Q: How does a nanobody grip a largely helical surface where acidic glutamates lie beside a nonpolar patch of alanine, leucine and phenylalanine? That is the problem posed by our target, a bacterial ABM domain-containing protein.

Target: MLIRVVRMKFRPEAVPAFLENFEANKNSIRNFPGCQHLELWQDHDSENIFMTYSHWESEEALNQYRDSELFKSVWSFTRALFSEKPQALSSKKMQEVGK

Starting nanobody: EVQLVESGGGLVQPGGSLRLSCAASGRGFSTLNLAWYRQAPGKGRELVAGITRRGSTFYADSVKGRFTISRDNAKNTLYLQMNSLRPEDTAVYYCVAFPLLLGGTSSGGFENFIYWGQGTLVTVSS

This is the structural model for those sequences.
């Protein structure tokens, strides 16, 4: 399982447009083959900073999504909304600490 | 598919105004997110303003308060009202459409995820 985090900073006035675009596409992204989880986070202190947090069954599944028409459509509009270049990282869970 | 044709460009003095129009052909205009981009000589294309299918608007910092984007879904037309024009607004202005891919692949007859018009020249000079 691959954990993917994408951090995006938007022009403040573009936040409604971003949220609208996410609402329109969130279910298609969540149901894309190999997507196991999807969350949208807003920064605690900055209303114009958002992160997507997602789980993918493999790096290959993530790459198939990123090469898809779905991703290209969503991203072509989303990048018009940024005030700075987004940051993305992929990780794997090394440990989970239970009770 | 969608085709986009811009009009309303021209020569204007600093401080003047222009209204750009973009006529879209085909059905489905109301499902498009739309934008104006511009390209100045020797520079890349940059966002000017955008408007979502539901009417949310956003602007480049350089044009806020001077430019107003709007759309008329009954006329399949996108507008840009440009006021208080400056020499740095000189560029070719492009109408841009972003189809929403609803319900899977190639539905709605859109083969591309971004469509560009051919551009209209705006020159701001004394």
């Amino acid at each position: 399982m691959l954990i993917r985090v994408v951090r995006m900073k938007f022009r403040p006035e573009a936040v409604p447009a971003f949220l609208e675009n996410f609402e329109a596409n969130k279910n298609s992204i969540r149901n894309f083959p190999g997507c196991q989880h999807l969350e949208l986070w807003q920064d605690h202190d900055s209303e114009n900073i958002f992160m997507t947090y997602s789980h993918w069954e493999s790096e290959e599944a993530l790459n198939q999504y990123r090469d898809s028409e779905l991703f290209k459509s969503v991203w072509s509009f989303t990048r018009a909304l940024f005030s700075e270049k987004p940051q993305a990282l992929s990780s794997k869970k090394m440990q989970e600490v239970g009770k | 598919e969608v085709q986009l044709v811009e009009s309303g460009g021209g020569l204007v003095q600093p401080g003047g105004s222009l209204r750009l129009s973009c006529a879209a052909s085909g059905r489905g205009f109301s499902t498009l997110n739309l934008a104006w981009y511009r390209q100045a000589p020797g520079k890349g294309r940059e966002l000017v303003a955008g408007i979502t299918r539901r009417g949310s608007t956003f602007y480049a910092d350089s044009v806020k308060g001077r430019f107003t984007i709007s759309r008329d879904n009954a006329k399949n037309t996108l507008y840009l009202q440009m006021n208080s024009l400056r020499p740095e607004d000189t560029a070719v202005y492009y109408c841009v459409a972003f189809p929403l891919l609803l319900g899977g692949t190639s539905s709605g007859g859109f083969e591309n995820f971004i469509y560009w018009g051919q551009g209209t020249l705006v020159t701001v000079s004394s």

A: In principle, it must cover the nonpolar surface while leaving polar groups with partners or water. Every structure and outcome here is a computed prediction, untested by experiment. Numbering is sequential along each chain rather than by an antibody scheme. Each candidate carries substitutions in the template, meaning the best binder so far.

Q: Take Arg53 to Tyr and Ser56 to Thr in the CDR2 loop, with Ser107 to His in CDR3. Arg53 grazes target Glu20 and Ala24, Ser56 grazes Pro16, Ala17 and Glu20, and Ser107 has no steady partner. Is this candidate worth pursuing?

A: Yes, it is predicted to bind better, and it becomes the template. Thr56 rests against target Pro16 and Ala17 and hydrogen-bonds to Glu20, while Tyr53 and His107 show no new contacts. Threonine's extra methyl may help seat its hydroxyl, though no substitution can be credited alone.

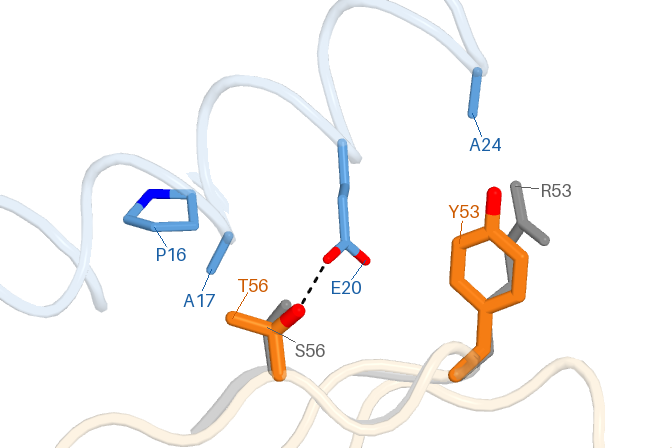
Ser56 to Thr and Arg53 to Tyr near target Pro16, Ala17, Glu20 and Ala24, with old side chains gray, new ones orange and target residues blue. The close-ups each come from a single predicted structure, whose polar contacts are dashed; the text goes by what most predictions agree on, which may be fewer bonds.

Q: Asn33, in CDR1, lies against target Phe77. Does Asn33 to Tyr improve or worsen binding?

A: It worsens predicted binding greatly. Tyr33 keeps the Phe77 contact and hydrogen-bonds to target Asn21, and binder Arg54 gains a backbone hydrogen bond to Glu20. These contacts don't explain the loss.

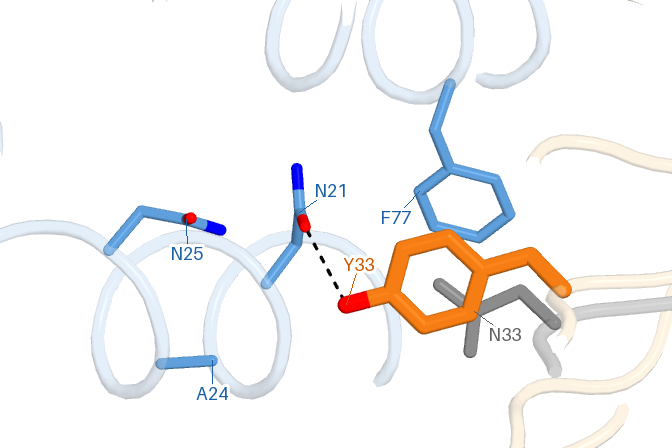
Asn33 to Tyr near target Asn21 and Phe77.

Q: Now combine Asn33 to Ile, Thr52 to Lys and Leu101 to Thr. Asn33 touches target Phe77. Thr52, in CDR2, touches Ala17 and Phe77 and hydrogen-bonds to Glu20, while Leu101, in CDR3, meets Glu69, Leu70 and Ser73. True or false: this binds less tightly than the template.

A: True, far less tightly in the prediction, with no reliable bound arrangement. Lysine may be too long for threonine's place, but any of the three could be responsible.

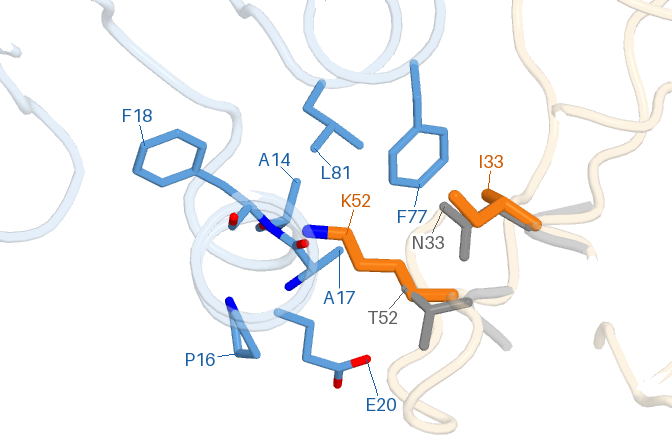
Thr52 to Lys and Asn33 to Ile, overlaid on the template's pose, near target Ala17, Glu20 and Phe77.

Q: I'm thinking about Asn33 to Arg, with Leu102 to Asn and Gly104 to Lys in CDR3. Asn33 contacts target Phe77, Leu102 brushes Ala24 and Ser28, and Gly104 has no stable contact. Worth it?

A: Probably not; binding is predicted to fall sharply, and the binder cannot be placed with confidence. A long, charged arginine may suit the space beside Phe77 poorly, though its effect is not isolated.

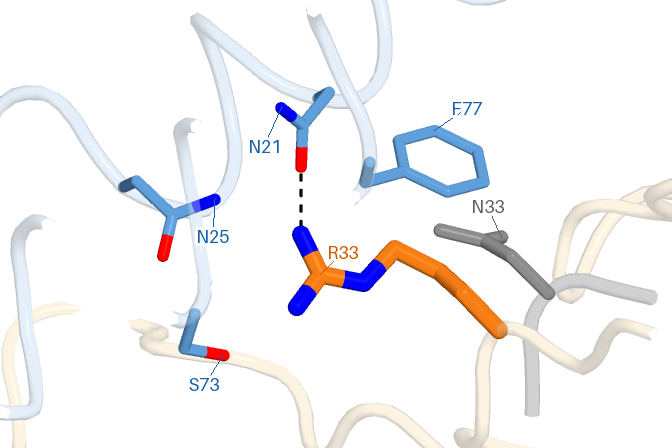
Asn33 to Arg near target Asn21, Asn25, Ser73 and Phe77.

Q: Is Asn33 to Met alone, at that same contact with target Phe77, worth pursuing?

A: No, it is predicted to bind much worse, and no dependable complex emerges. Methionine often sits well against aromatic rings, so hydrophobicity alone seems insufficient here.

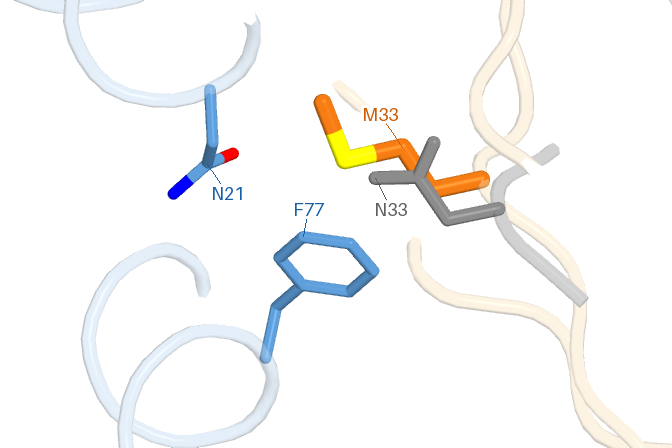
Asn33 to Met near target Asn21 and Phe77.

Q: Phe58, in CDR2, lies across target Glu13, Ala14, Ala17, Phe77 and Leu81. Does Phe58 to Ile improve or worsen binding?

A: It worsens modelled binding severely, leaving the pose uncertain. A smaller, branched side chain probably cannot cover this patch as a flat ring does.

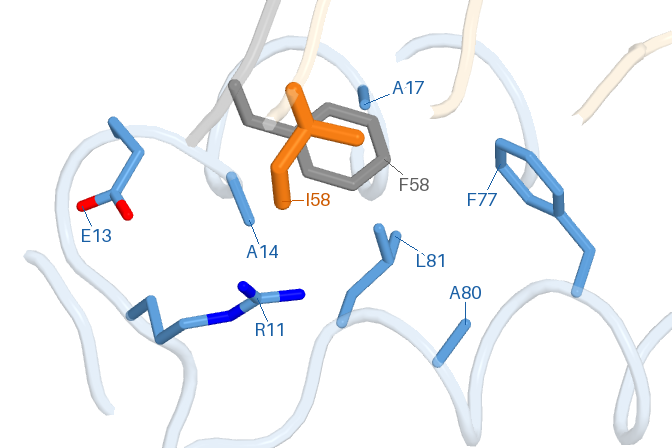
Phe58 to Ile near target Ala14, Ala17, Phe77 and Leu81.

Q: True or false: Phe58 to His, on the same patch, binds less tightly than the template.

A: True, computed binding is far weaker, again without a trustworthy pose. Histidine offers a ring, but one probably too small and polar for these mostly nonpolar neighbours.

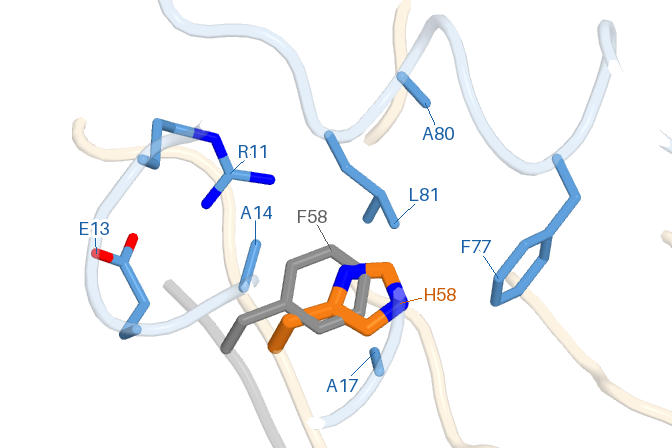
Phe58 to His near target Ala14, Ala17, Phe77 and Leu81.

Q: Binder Thr56 touches target Pro16 and Ala17 and hydrogen-bonds to Glu20. Is Thr56 to Tyr worth it?

A: Probably not; binding is predicted to fall. Tyr56 leans on Pro16 and Glu20 but loses the hydrogen bond and the Ala17 contact, perhaps because its hydroxyl sits too far out. Other contacts rearrange, and a new salt bridge from binder Arg54 to Glu20 apparently doesn't compensate.

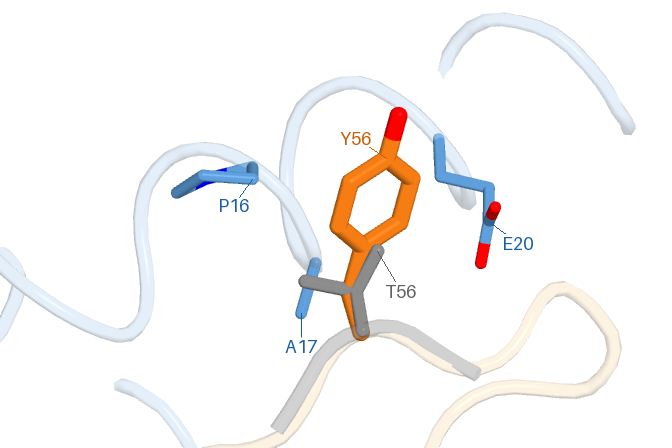
Thr56 to Tyr near target Pro16, Ala17 and Glu20.

Q: Phe98, in CDR3, rests on target Ser76 and Phe77. Is Phe98 to Tyr worth pursuing?

A: Yes, it is predicted to bind better, and it becomes the template. Tyr98 keeps both contacts and reaches target Ala80, suggesting that the hydroxyl extends a ring that already fits. Binder Tyr53 also settles against Ala24, and Arg54 gains a backbone hydrogen bond to Glu20.

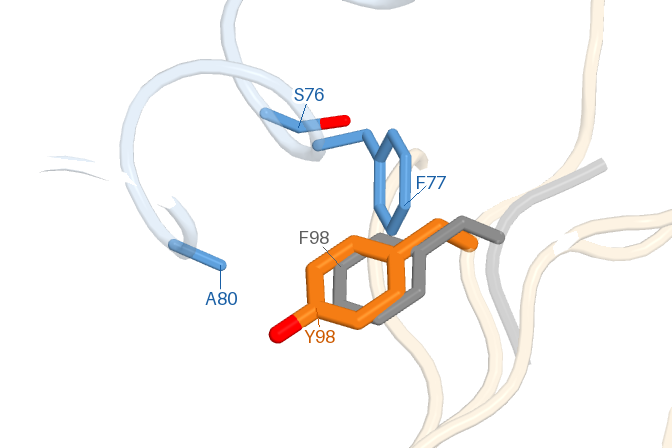
Phe98 to Tyr near target Ser76, Phe77 and Ala80.

Q: Consider Thr56 to Ala, Tyr59 to His and His107 to Asn. Thr56 meets target Pro16, Ala17 and Glu20, Tyr59 in CDR2 grazes Glu13, and His107 now hydrogen-bonds to Glu69. Does this improve or worsen binding?

A: It worsens predicted binding greatly. Ala56 retains only Pro16, Asn107 merely brushes Glu69, and His59 stays marginal. Losing hydrogen bonds to both Glu20 and Glu69 plausibly outweighs gains elsewhere, including a salt bridge from binder Lys64 to Glu13.

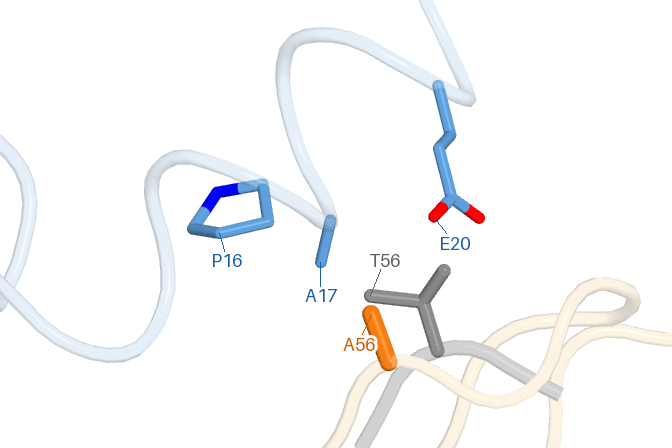
Thr56 to Ala near target Pro16, Ala17 and Glu20.

Q: True or false: Asn33 to Phe, at the contact with target Phe77, binds less tightly than the template.

A: True, by a wide predicted margin, and its placement is unresolved. Together with tyrosine and methionine, this suggests that position 33 tolerates extra bulk poorly.

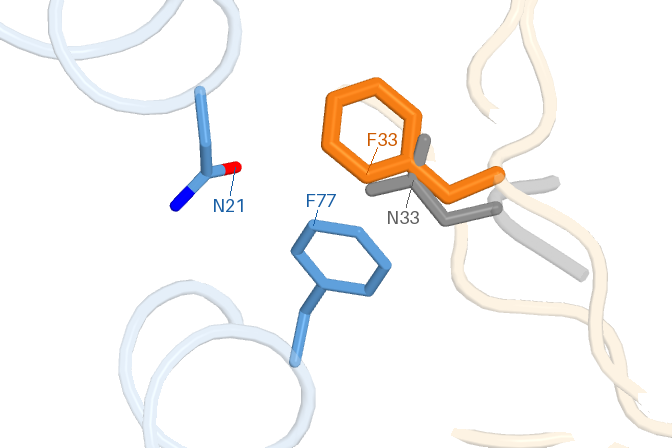
Asn33 to Phe near target Asn21 and Phe77.

Q: I'm thinking about Phe110 to Tyr, at a CDR3 position with no lasting target contact. Worth it?

A: Not for binding; little change is expected, and the template stays. Tyr110 finds no steady partner either, so its hydroxyl probably adds nothing to the interface.

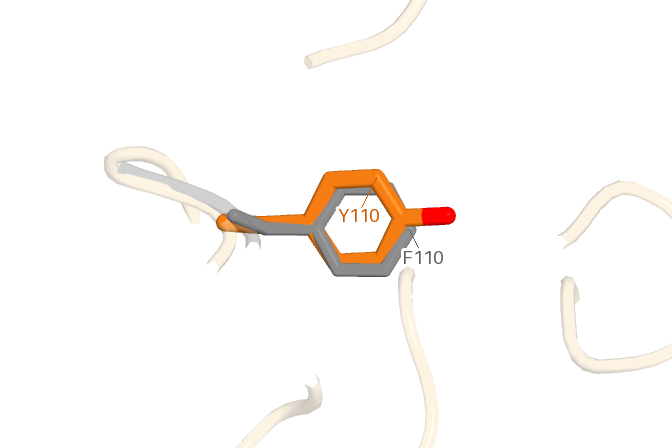
Phe110 to Tyr, with no target residue close enough to draw.

Q: Take Thr56 to Ser, with Phe113 to Tyr and Ile114 to Leu in CDR3. Thr56 meets target Pro16, Ala17 and Glu20. Phe113 touches Glu69, Lys72 and Ser73 and makes a backbone hydrogen bond to Ser76, which Ile114 also contacts. Is this worth pursuing?

A: No, it is predicted to bind far worse. Ser56 keeps the Glu20 hydrogen bond but loses its packing, Tyr113 has no steady contact, and Leu114 only skims Ser76. Reduced packing in both loops is the likely cause.

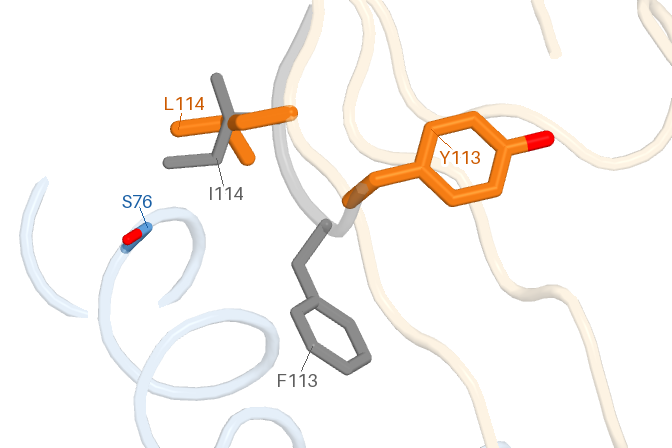
Phe113 to Tyr and Ile114 to Leu near target Ser76, with the old binder overlaid on the new pose.

Q: Binder Tyr98 covers target Ser76, Phe77 and Ala80. Does Tyr98 to Asn improve or worsen binding?

A: It worsens computed binding sharply, with no convincing complex. A short amide presumably cannot replace the ring's broad surface.

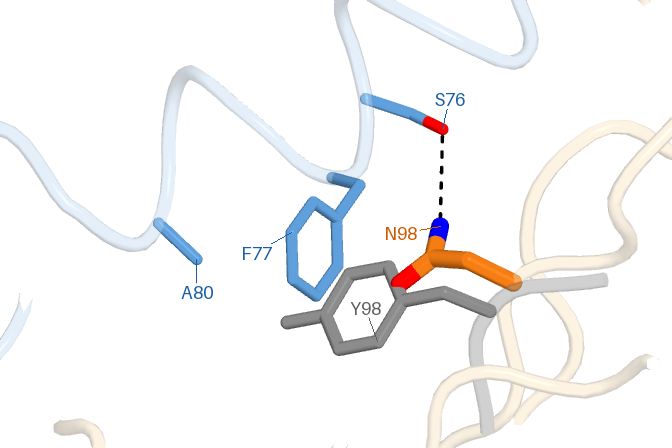
Tyr98 to Asn near target Ser76, Phe77 and Ala80.

Q: Leu100, in CDR3, lightly touches target Asn21, Asn25 and Ser73. True or false: Leu100 to Asn binds less tightly than the template.

A: False; it is predicted to bind more tightly and becomes the template. Asn100 only grazes Asn21, and binder Arg54 loses its backbone hydrogen bond to Glu20, so contacts don't explain the gain. An amide may simply suit these polar surroundings better.

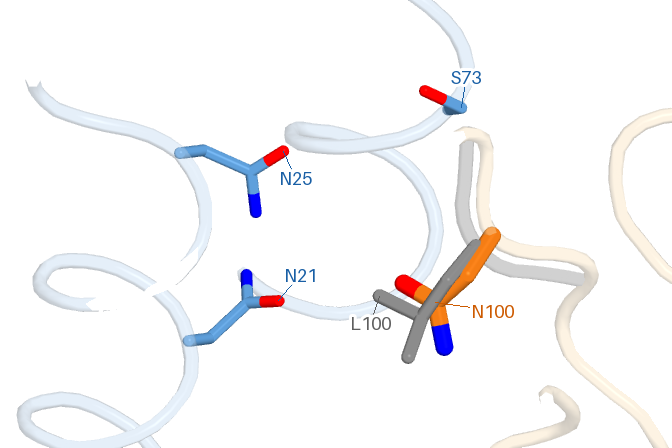
Leu100 to Asn near target Asn21, Asn25 and Ser73.

Q: What about Tyr53 to Phe, Phe58 to Val and Pro99 to Gly? Tyr53 skims target Glu20 and Ala24, Phe58 covers the patch around Ala14 and Phe77, and Pro99 in CDR3 brushes Ser73. Worth it?

A: Probably not; a large fall in binding is predicted. Phe53 rests on Ala24, but Val58 retains only Ala14, and binder Tyr98 and Leu101 lose contacts. Valine probably leaves the patch underfilled, while glycine may loosen CDR3.

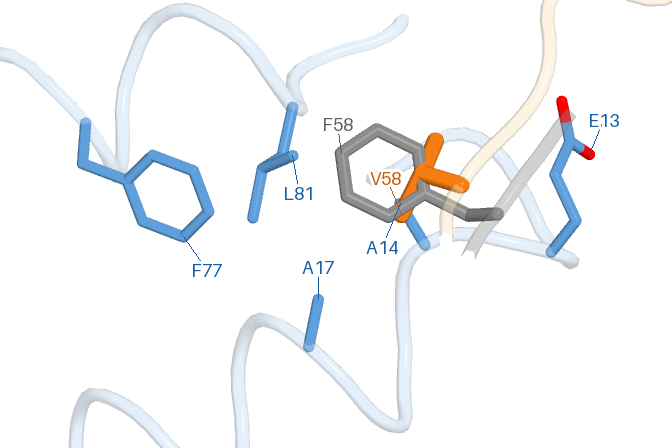
Phe58 to Val near target Ala14, Ala17, Phe77 and Leu81.

Q: Is Tyr98 to Val worth pursuing, where the ring meets target Ser76, Phe77 and Ala80?

A: No, it is expected to bind much worse, and no pose is reliable. Polar asparagine and nonpolar valine both fare badly, pointing to a need for the ring's size and shape.

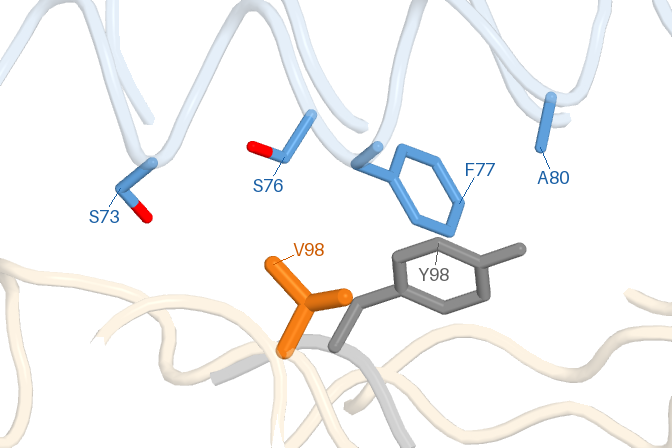
Tyr98 to Val near target Ser76, Phe77 and Ala80.

Q: Consider Asn33 to Leu, Asn100 to Thr and Leu101 to Thr. Asn33 touches target Phe77, Asn100 grazes Asn21, and Leu101 meets Glu69 and Ser73. Does this improve or worsen binding?

A: It worsens predicted binding greatly, and the binder shifts. Leu33 touches Asn21 and Phe77, Thr100 meets Ala24, and Thr101 hydrogen-bonds to target Ala24, Asn25 and Ser28. However, binder Thr52 loses Phe77 and Phe58 loses Glu13, so the new bonds may come at the expense of CDR2's fit.

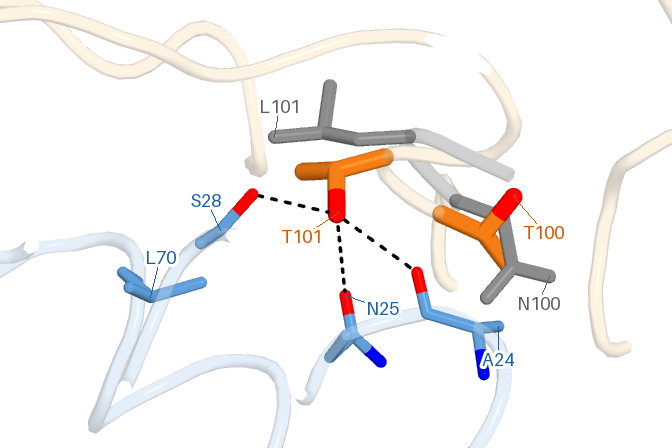
Leu101 to Thr and Asn100 to Thr near target Ala24, Asn25 and Ser28, with the old binder overlaid on the new pose.

Q: Which candidate ranks highest overall?

A: The one carrying Arg53 to Tyr, Ser56 to Thr, Phe98 to Tyr, Leu100 to Asn and Ser107 to His. It is predicted to bind far better than the start, with a confidently modelled interface.

Its sequence: EVQLVESGGGLVQPGGSLRLSCAASGRGFSTLNLAWYRQAPGKGRELVAGITYRGTTFYADSVKGRFTISRDNAKNTLYLQMNSLRPEDTAVYYCVAYPNLLGGTSHGGFENFIYWGQGTLVTVSS

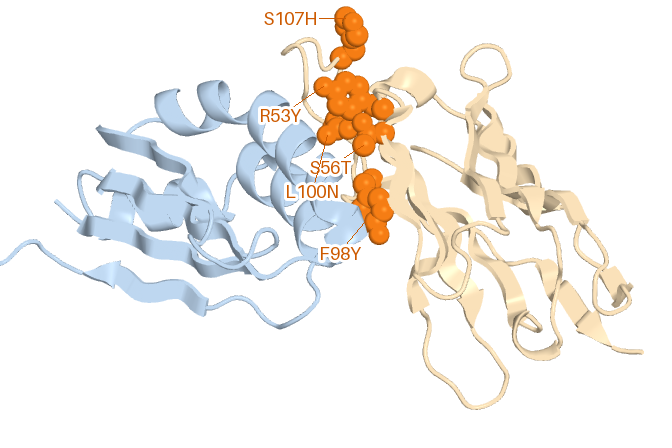
The whole complex, with the target pale blue, the binder pale orange and side chains that differ from the start as orange spheres.

Q: So what does this target want from a binder?

A: The predictions favor aromatic rings around target Phe77: phenylalanine at binder position 58 and tyrosine at 98, with compact asparagine at 33. They favor threonines at 52 and 56, which combine close packing with hydrogen bonds to target Glu20. Binder Leu101 and Phe113 cover target Glu69 and Ser73 and seem worth keeping, although neither is varied alone. At position 100, asparagine is preferred to leucine.

They argue against bulk at 33, a large ring at 56, and smaller side chains at 58 or 98. Extra hydrogen bonds appear to be a poor trade when they disturb the packing around target Phe77.